Biochemist: The target is an endonuclease from Actinomycetota, possibly just one domain of it: MAEILARDGAECIWCRRPIDVGLVEATTEHLVPRIKGGPSIIENEVAACRRCNGQRGHVTPAEWIDECERRGWEPNRTAVIAALRRLETAFAERGGMRRIRPYVASQLRRLTKHERKN

The starting nanobody, numbered sequentially along its chain, is: QVQLVESGGGSVQAGGSLRLSCAASGRTSSIYNMAWFRQAPGKERENVAVIWLRLGFTYYAESVKGRFTISRDNAKNTVYLQMNSLKPEDTAVYYCAATVSYGGRVTDPNSLDYWGQGTQVTVSS

Structural biologist: All the structures and binding effects here are computed rather than measured.

Biochemist: What does N33Y do in the nanobody's CDR1?

Structural biologist: Predicted binding is much weaker. N33 hydrogen-bonds to the target's D20, whereas the tyrosine variant has no reliable pose. A large ring probably cannot reproduce the short amide's bonding geometry.

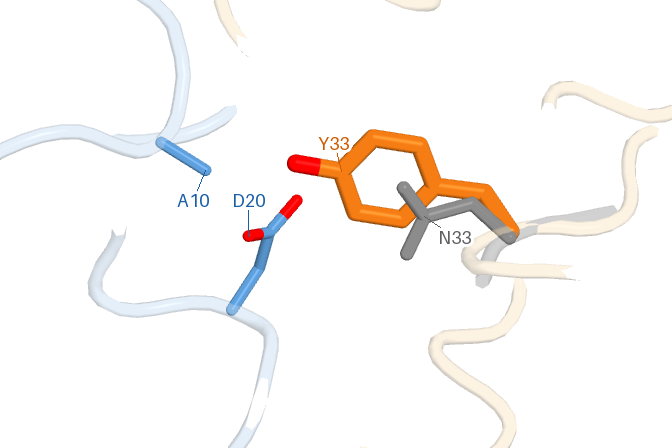
N33Y laid onto the parent's pose near target A10 and D20, with the old side chain gray, the new one orange and target residues blue. The close-ups each come from a single predicted structure, whose polar contacts are dashed; a bond that most other predictions lack is treated as absent in the text.

Biochemist: And Y59S, in CDR2?

Structural biologist: It greatly weakens predicted binding. Y59 lies against A2, E3 and A6 on the target's N-terminal helix. Serine leaves the placement uncertain, presumably because it keeps a hydroxyl but loses the ring covering that surface.

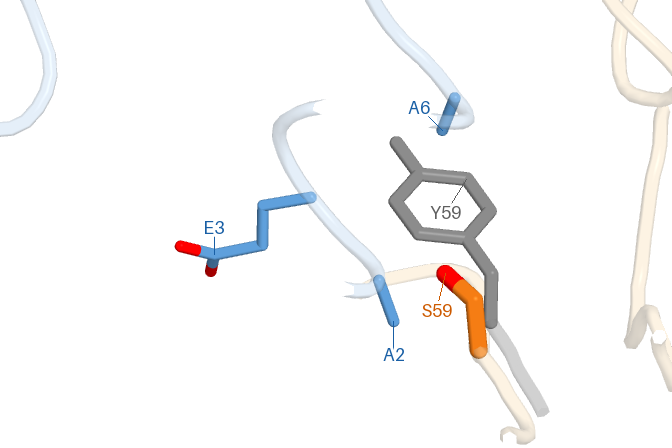
Y59S beside target A2, E3 and A6.

Biochemist: How about T107W in CDR3?

Structural biologist: The variant is predicted to bind far more weakly. T107 touches the target's A6 and hydrogen-bonds to its backbone. No dependable pose emerges with tryptophan, which may be too large so close to the helix.

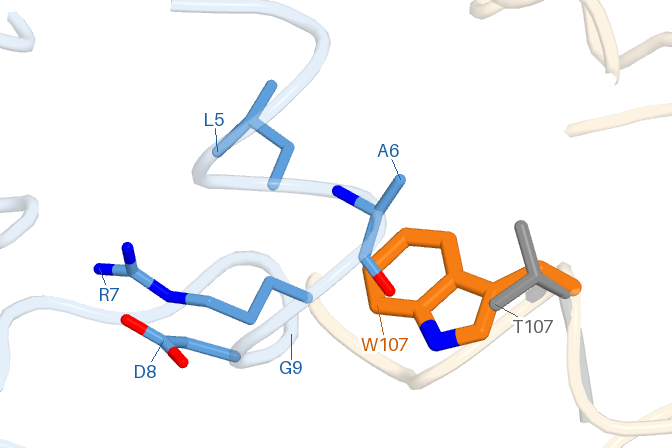
T107W laid onto the parent's pose near target L5 through G9.

Biochemist: What happens with R105G in the same loop?

Structural biologist: Predicted binding is weaker. R105 rests against the target's A6, R7 and G9, where the helix ends. Glycine removes that side chain and may loosen the loop; the resulting pose is unclear.

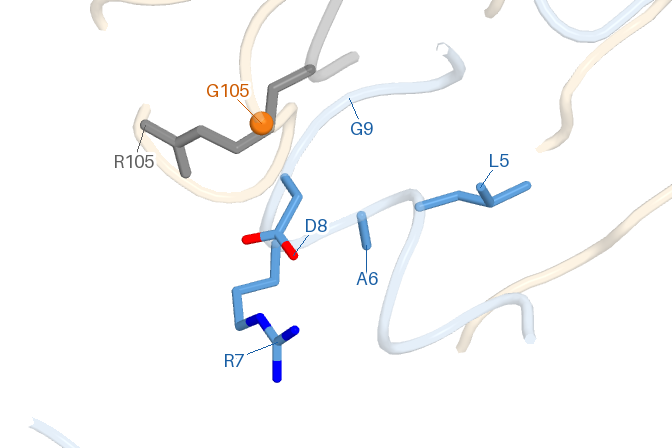
R105G near target L5 through G9.

Biochemist: And R54L, in CDR2?

Structural biologist: That weakens predicted binding. R54 contacts V21 in a target loop. Leucine might seem a natural partner for valine, but the variant cannot be placed with confidence. Arginine's reach or polar tip may matter.

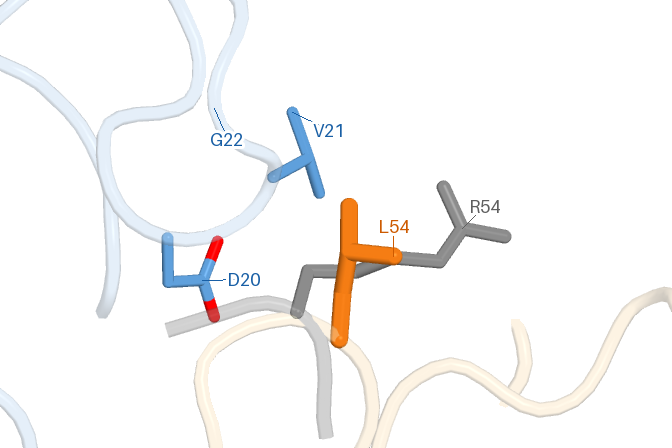
R54L near target D20, V21 and G22.

Biochemist: What about Y59V?

Structural biologist: Binding comes out much weaker in the prediction, with no trustworthy pose. Like serine, valine is probably too short to span the target's A2, E3 and A6, so hydrophobic character alone seems insufficient.

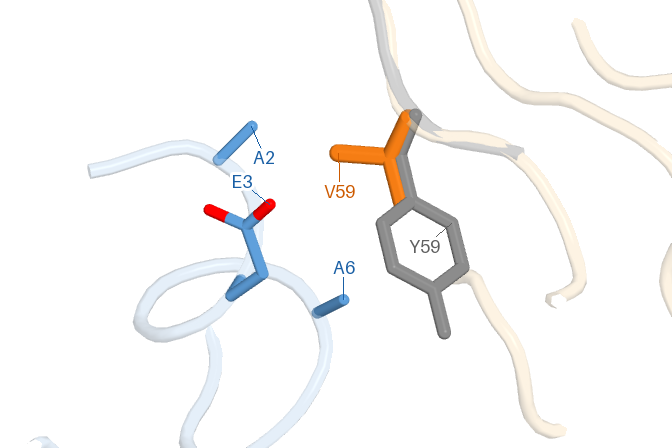
Y59V laid onto the parent's pose beside target A2, E3 and A6.

Biochemist: How does L112V fare in CDR3?

Structural biologist: Predicted binding is far weaker, and the pose becomes uncertain. L112 has no consistent contact with the target, so the interface doesn't explain this. It might support the loop's shape.

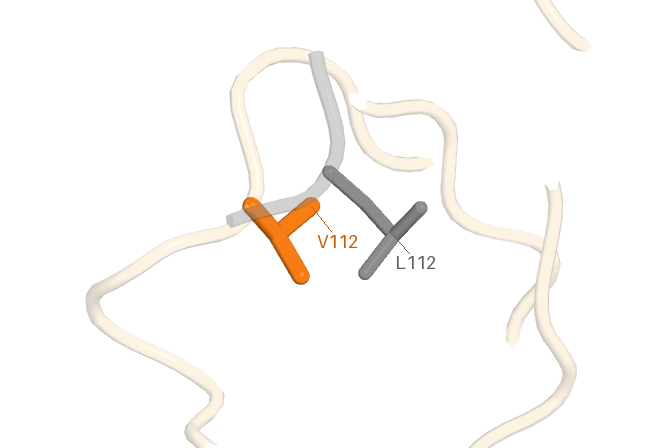
L112V, with no target residue close enough to be drawn.

Biochemist: And R54G?

Structural biologist: Weaker binding is predicted. Glycine has no side chain to replace R54 against the target's V21, and no clear pose emerges. Together with leucine, this suggests a need for something long or polar.

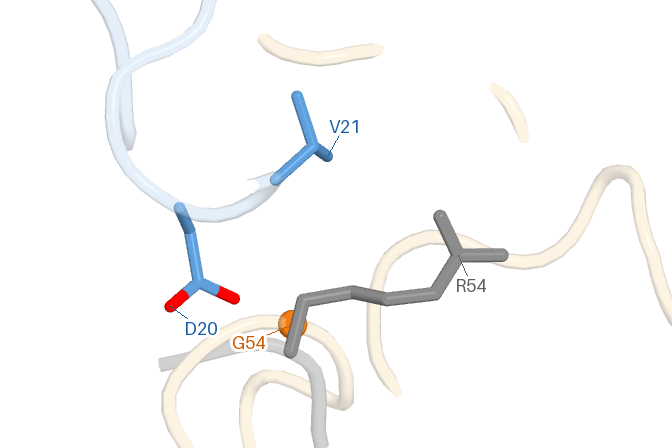
R54G near target D20 and V21.

Biochemist: What does T107I do?

Structural biologist: Predicted binding is stronger, and this variant becomes the parent sequence. Isoleucine gives up the hydrogen bond to the target's A6 but still packs against it. A compact hydrophobic side chain plausibly suits that alanine without tryptophan's bulk.

Other contacts shift too. The nanobody's Y32 leaves target V21 for A10 and D20, and hydrogen-bonds to the I19 backbone. The nanobody's N33 loses its bond to D20, and its Y102 loses contact with V21. The gain may therefore not be purely local.

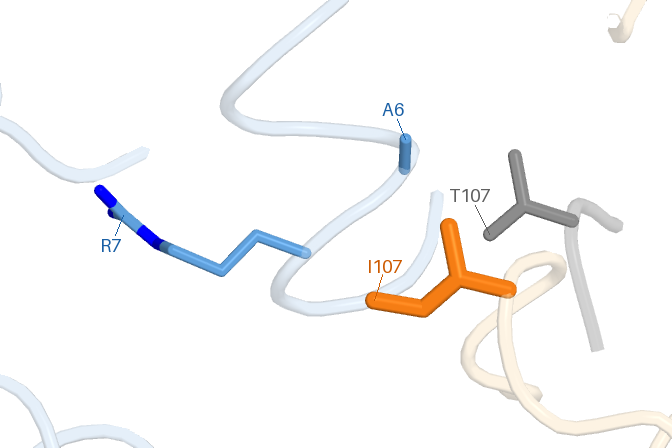
T107I beside target A6 and R7.

Biochemist: What about G103K, also in CDR3?

Structural biologist: It is predicted to bind much more weakly than the new parent. G103 only grazes the target's D8, G9 and E11. Despite those nearby acids, lysine gives no convincing pose. The loop may need glycine's small size or backbone freedom.

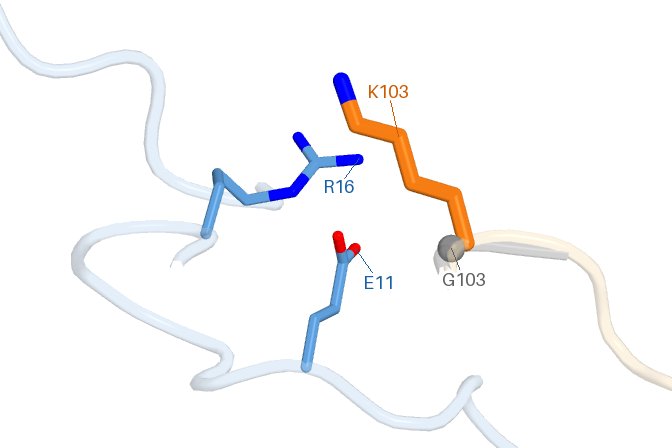
G103K near target E11 and R16.

Biochemist: And L55F in CDR2?

Structural biologist: Again, predicted binding is far weaker. L55 nestles against the target's I19 and D20. With phenylalanine the pose is unresolved, perhaps because a rigid ring crowds that loop.

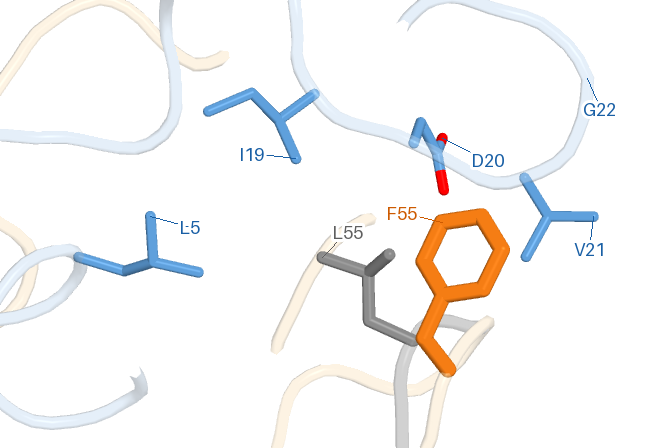
L55F laid onto the parent's pose near target L5 and I19 through G22.

Biochemist: What comes of Y102G in CDR3?

Structural biologist: Predicted binding is much stronger, making this the parent sequence. Y102 contacts the target's P18 and D20, hydrogen-bonds to D20, and forms a backbone-to-backbone bond with A10. Glycine merely brushes P18, D20 and V21.

Meanwhile, the nanobody's N33 regains its bond to D20, and its R54 bonds to the V21 backbone. Its Y32 returns to V21, leaving A10, I19 and D20. I infer that removing the ring lets neighboring residues settle better around this target loop.

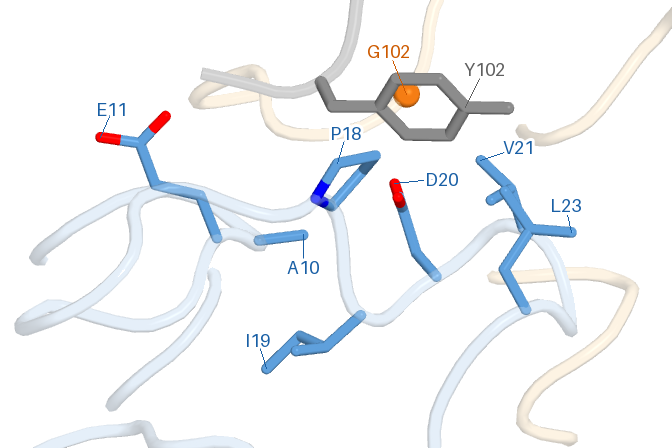
Y102G near target A10, E11, P18 through V21, and L23.

Biochemist: How about F57L in CDR2?

Structural biologist: The mutation strengthens predicted binding and joins the parent sequence. Both phenylalanine and leucine lie against the target's M1, so the contacts don't explain the gain. Leucine may simply fit the flexible methionine better.

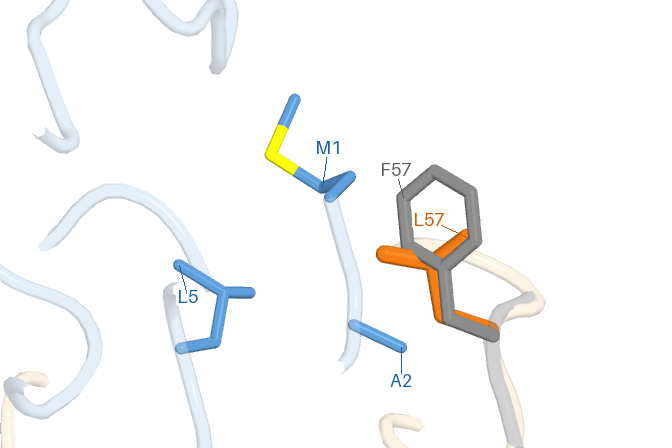
F57L beside target M1, A2 and L5.

Biochemist: And Y32N in CDR1?

Structural biologist: Predicted binding is about the same, so the parent stays. Asparagine keeps the contact with target V21, suggesting that the ring is dispensable. Elsewhere, the nanobody's R105 picks up target D8, while its W52 loses A6.

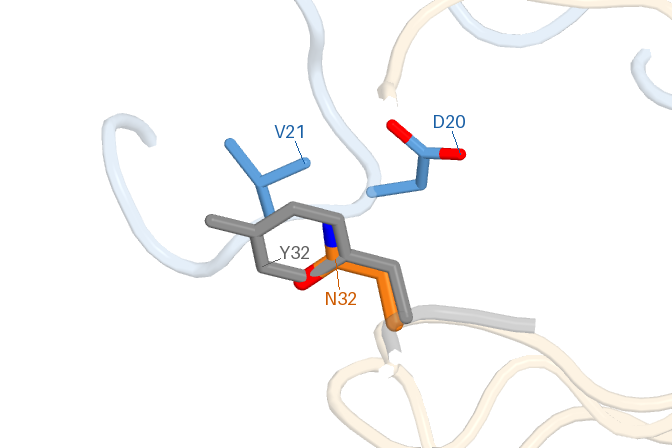
Y32N near target D20 and V21.

Biochemist: What does N33G do?

Structural biologist: It makes predicted binding weaker. The hydrogen bond to target D20 disappears, and glycine makes no lasting contact, although the nanobody's R105 gains one with D8. With tyrosine also disfavored, a small polar side chain seems preferred.

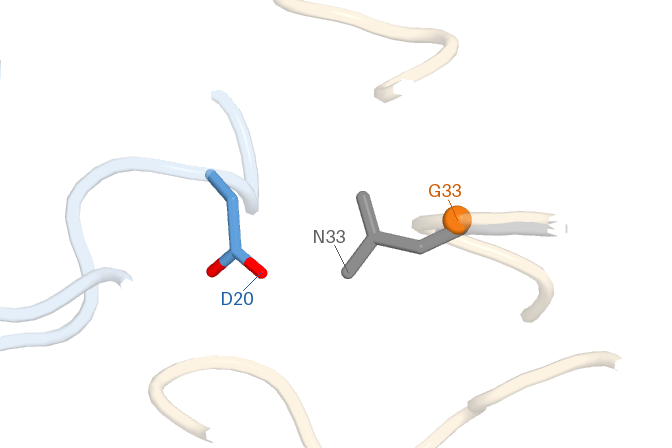
N33G near target D20.

Biochemist: And G104V in CDR3?

Structural biologist: Predicted binding is essentially unchanged, and the parent is retained. Valine keeps glycine's backbone-to-backbone hydrogen bond with target A10, which needs no particular side chain. The nanobody's W52 gains contact with D20 and its R105 with D8, without evident benefit.

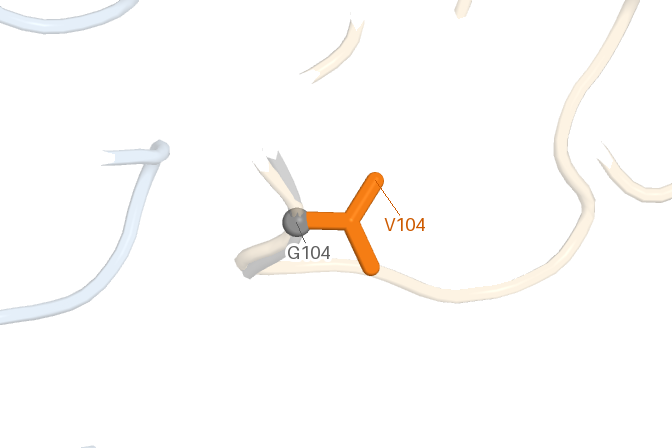
G104V, with no target residue close enough to be drawn.

Biochemist: Which design is best overall?

Structural biologist: The one carrying F57L, Y102G and T107I. It has a confidently modelled interface and much stronger predicted binding than the starting nanobody.

Its sequence is: QVQLVESGGGSVQAGGSLRLSCAASGRTSSIYNMAWFRQAPGKERENVAVIWLRLGLTYYAESVKGRFTISRDNAKNTVYLQMNSLKPEDTAVYYCAATVSGGGRVIDPNSLDYWGQGTQVTVSS

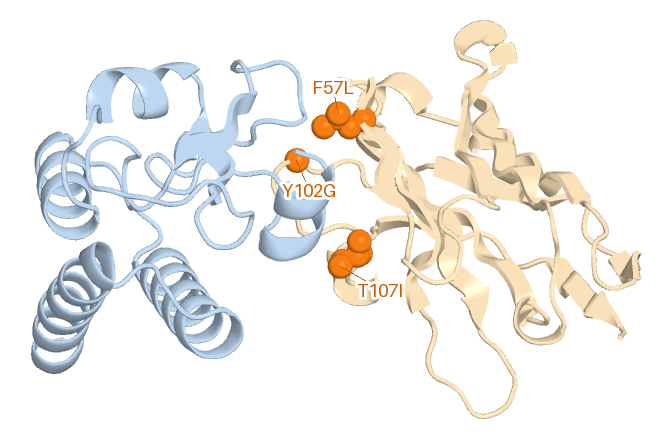
The whole final complex, with the target pale blue, the nanobody pale orange and side chains that differ from the start as orange spheres.

Biochemist: So what does this target want from a binder?

Structural biologist: The predictions favor covering two patches. On the target's N-terminal helix and its flanking residues, they favor the nanobody's broad Y59 ring over A2, E3 and A6, aliphatic L57 against M1, and compact, hydrophobic I107 against A6. The long R105 hydrogen-bonds to the A6 and R7 backbones. The nanobody's W52 also covers the helix, and its framework K65 forms a salt bridge with E3, though neither is tested by mutation.

At the target's D20 and V21, the predictions favor the nanobody's N33 as a short hydrogen-bond partner for D20, L55 packed alongside, and R54 reaching the V21 backbone. Between the patches, the backbones of its G103 and G104 bond to target A10, with glycine preferred at 102 and 103. Position 32 tolerates asparagine, and 104 tolerates valine.

The changes to avoid in the nanobody are large rings at 33, 55, 102 and 107, lysine at 103, and shorter side chains at 54, 59, 105 and 112, as well as glycine at 33.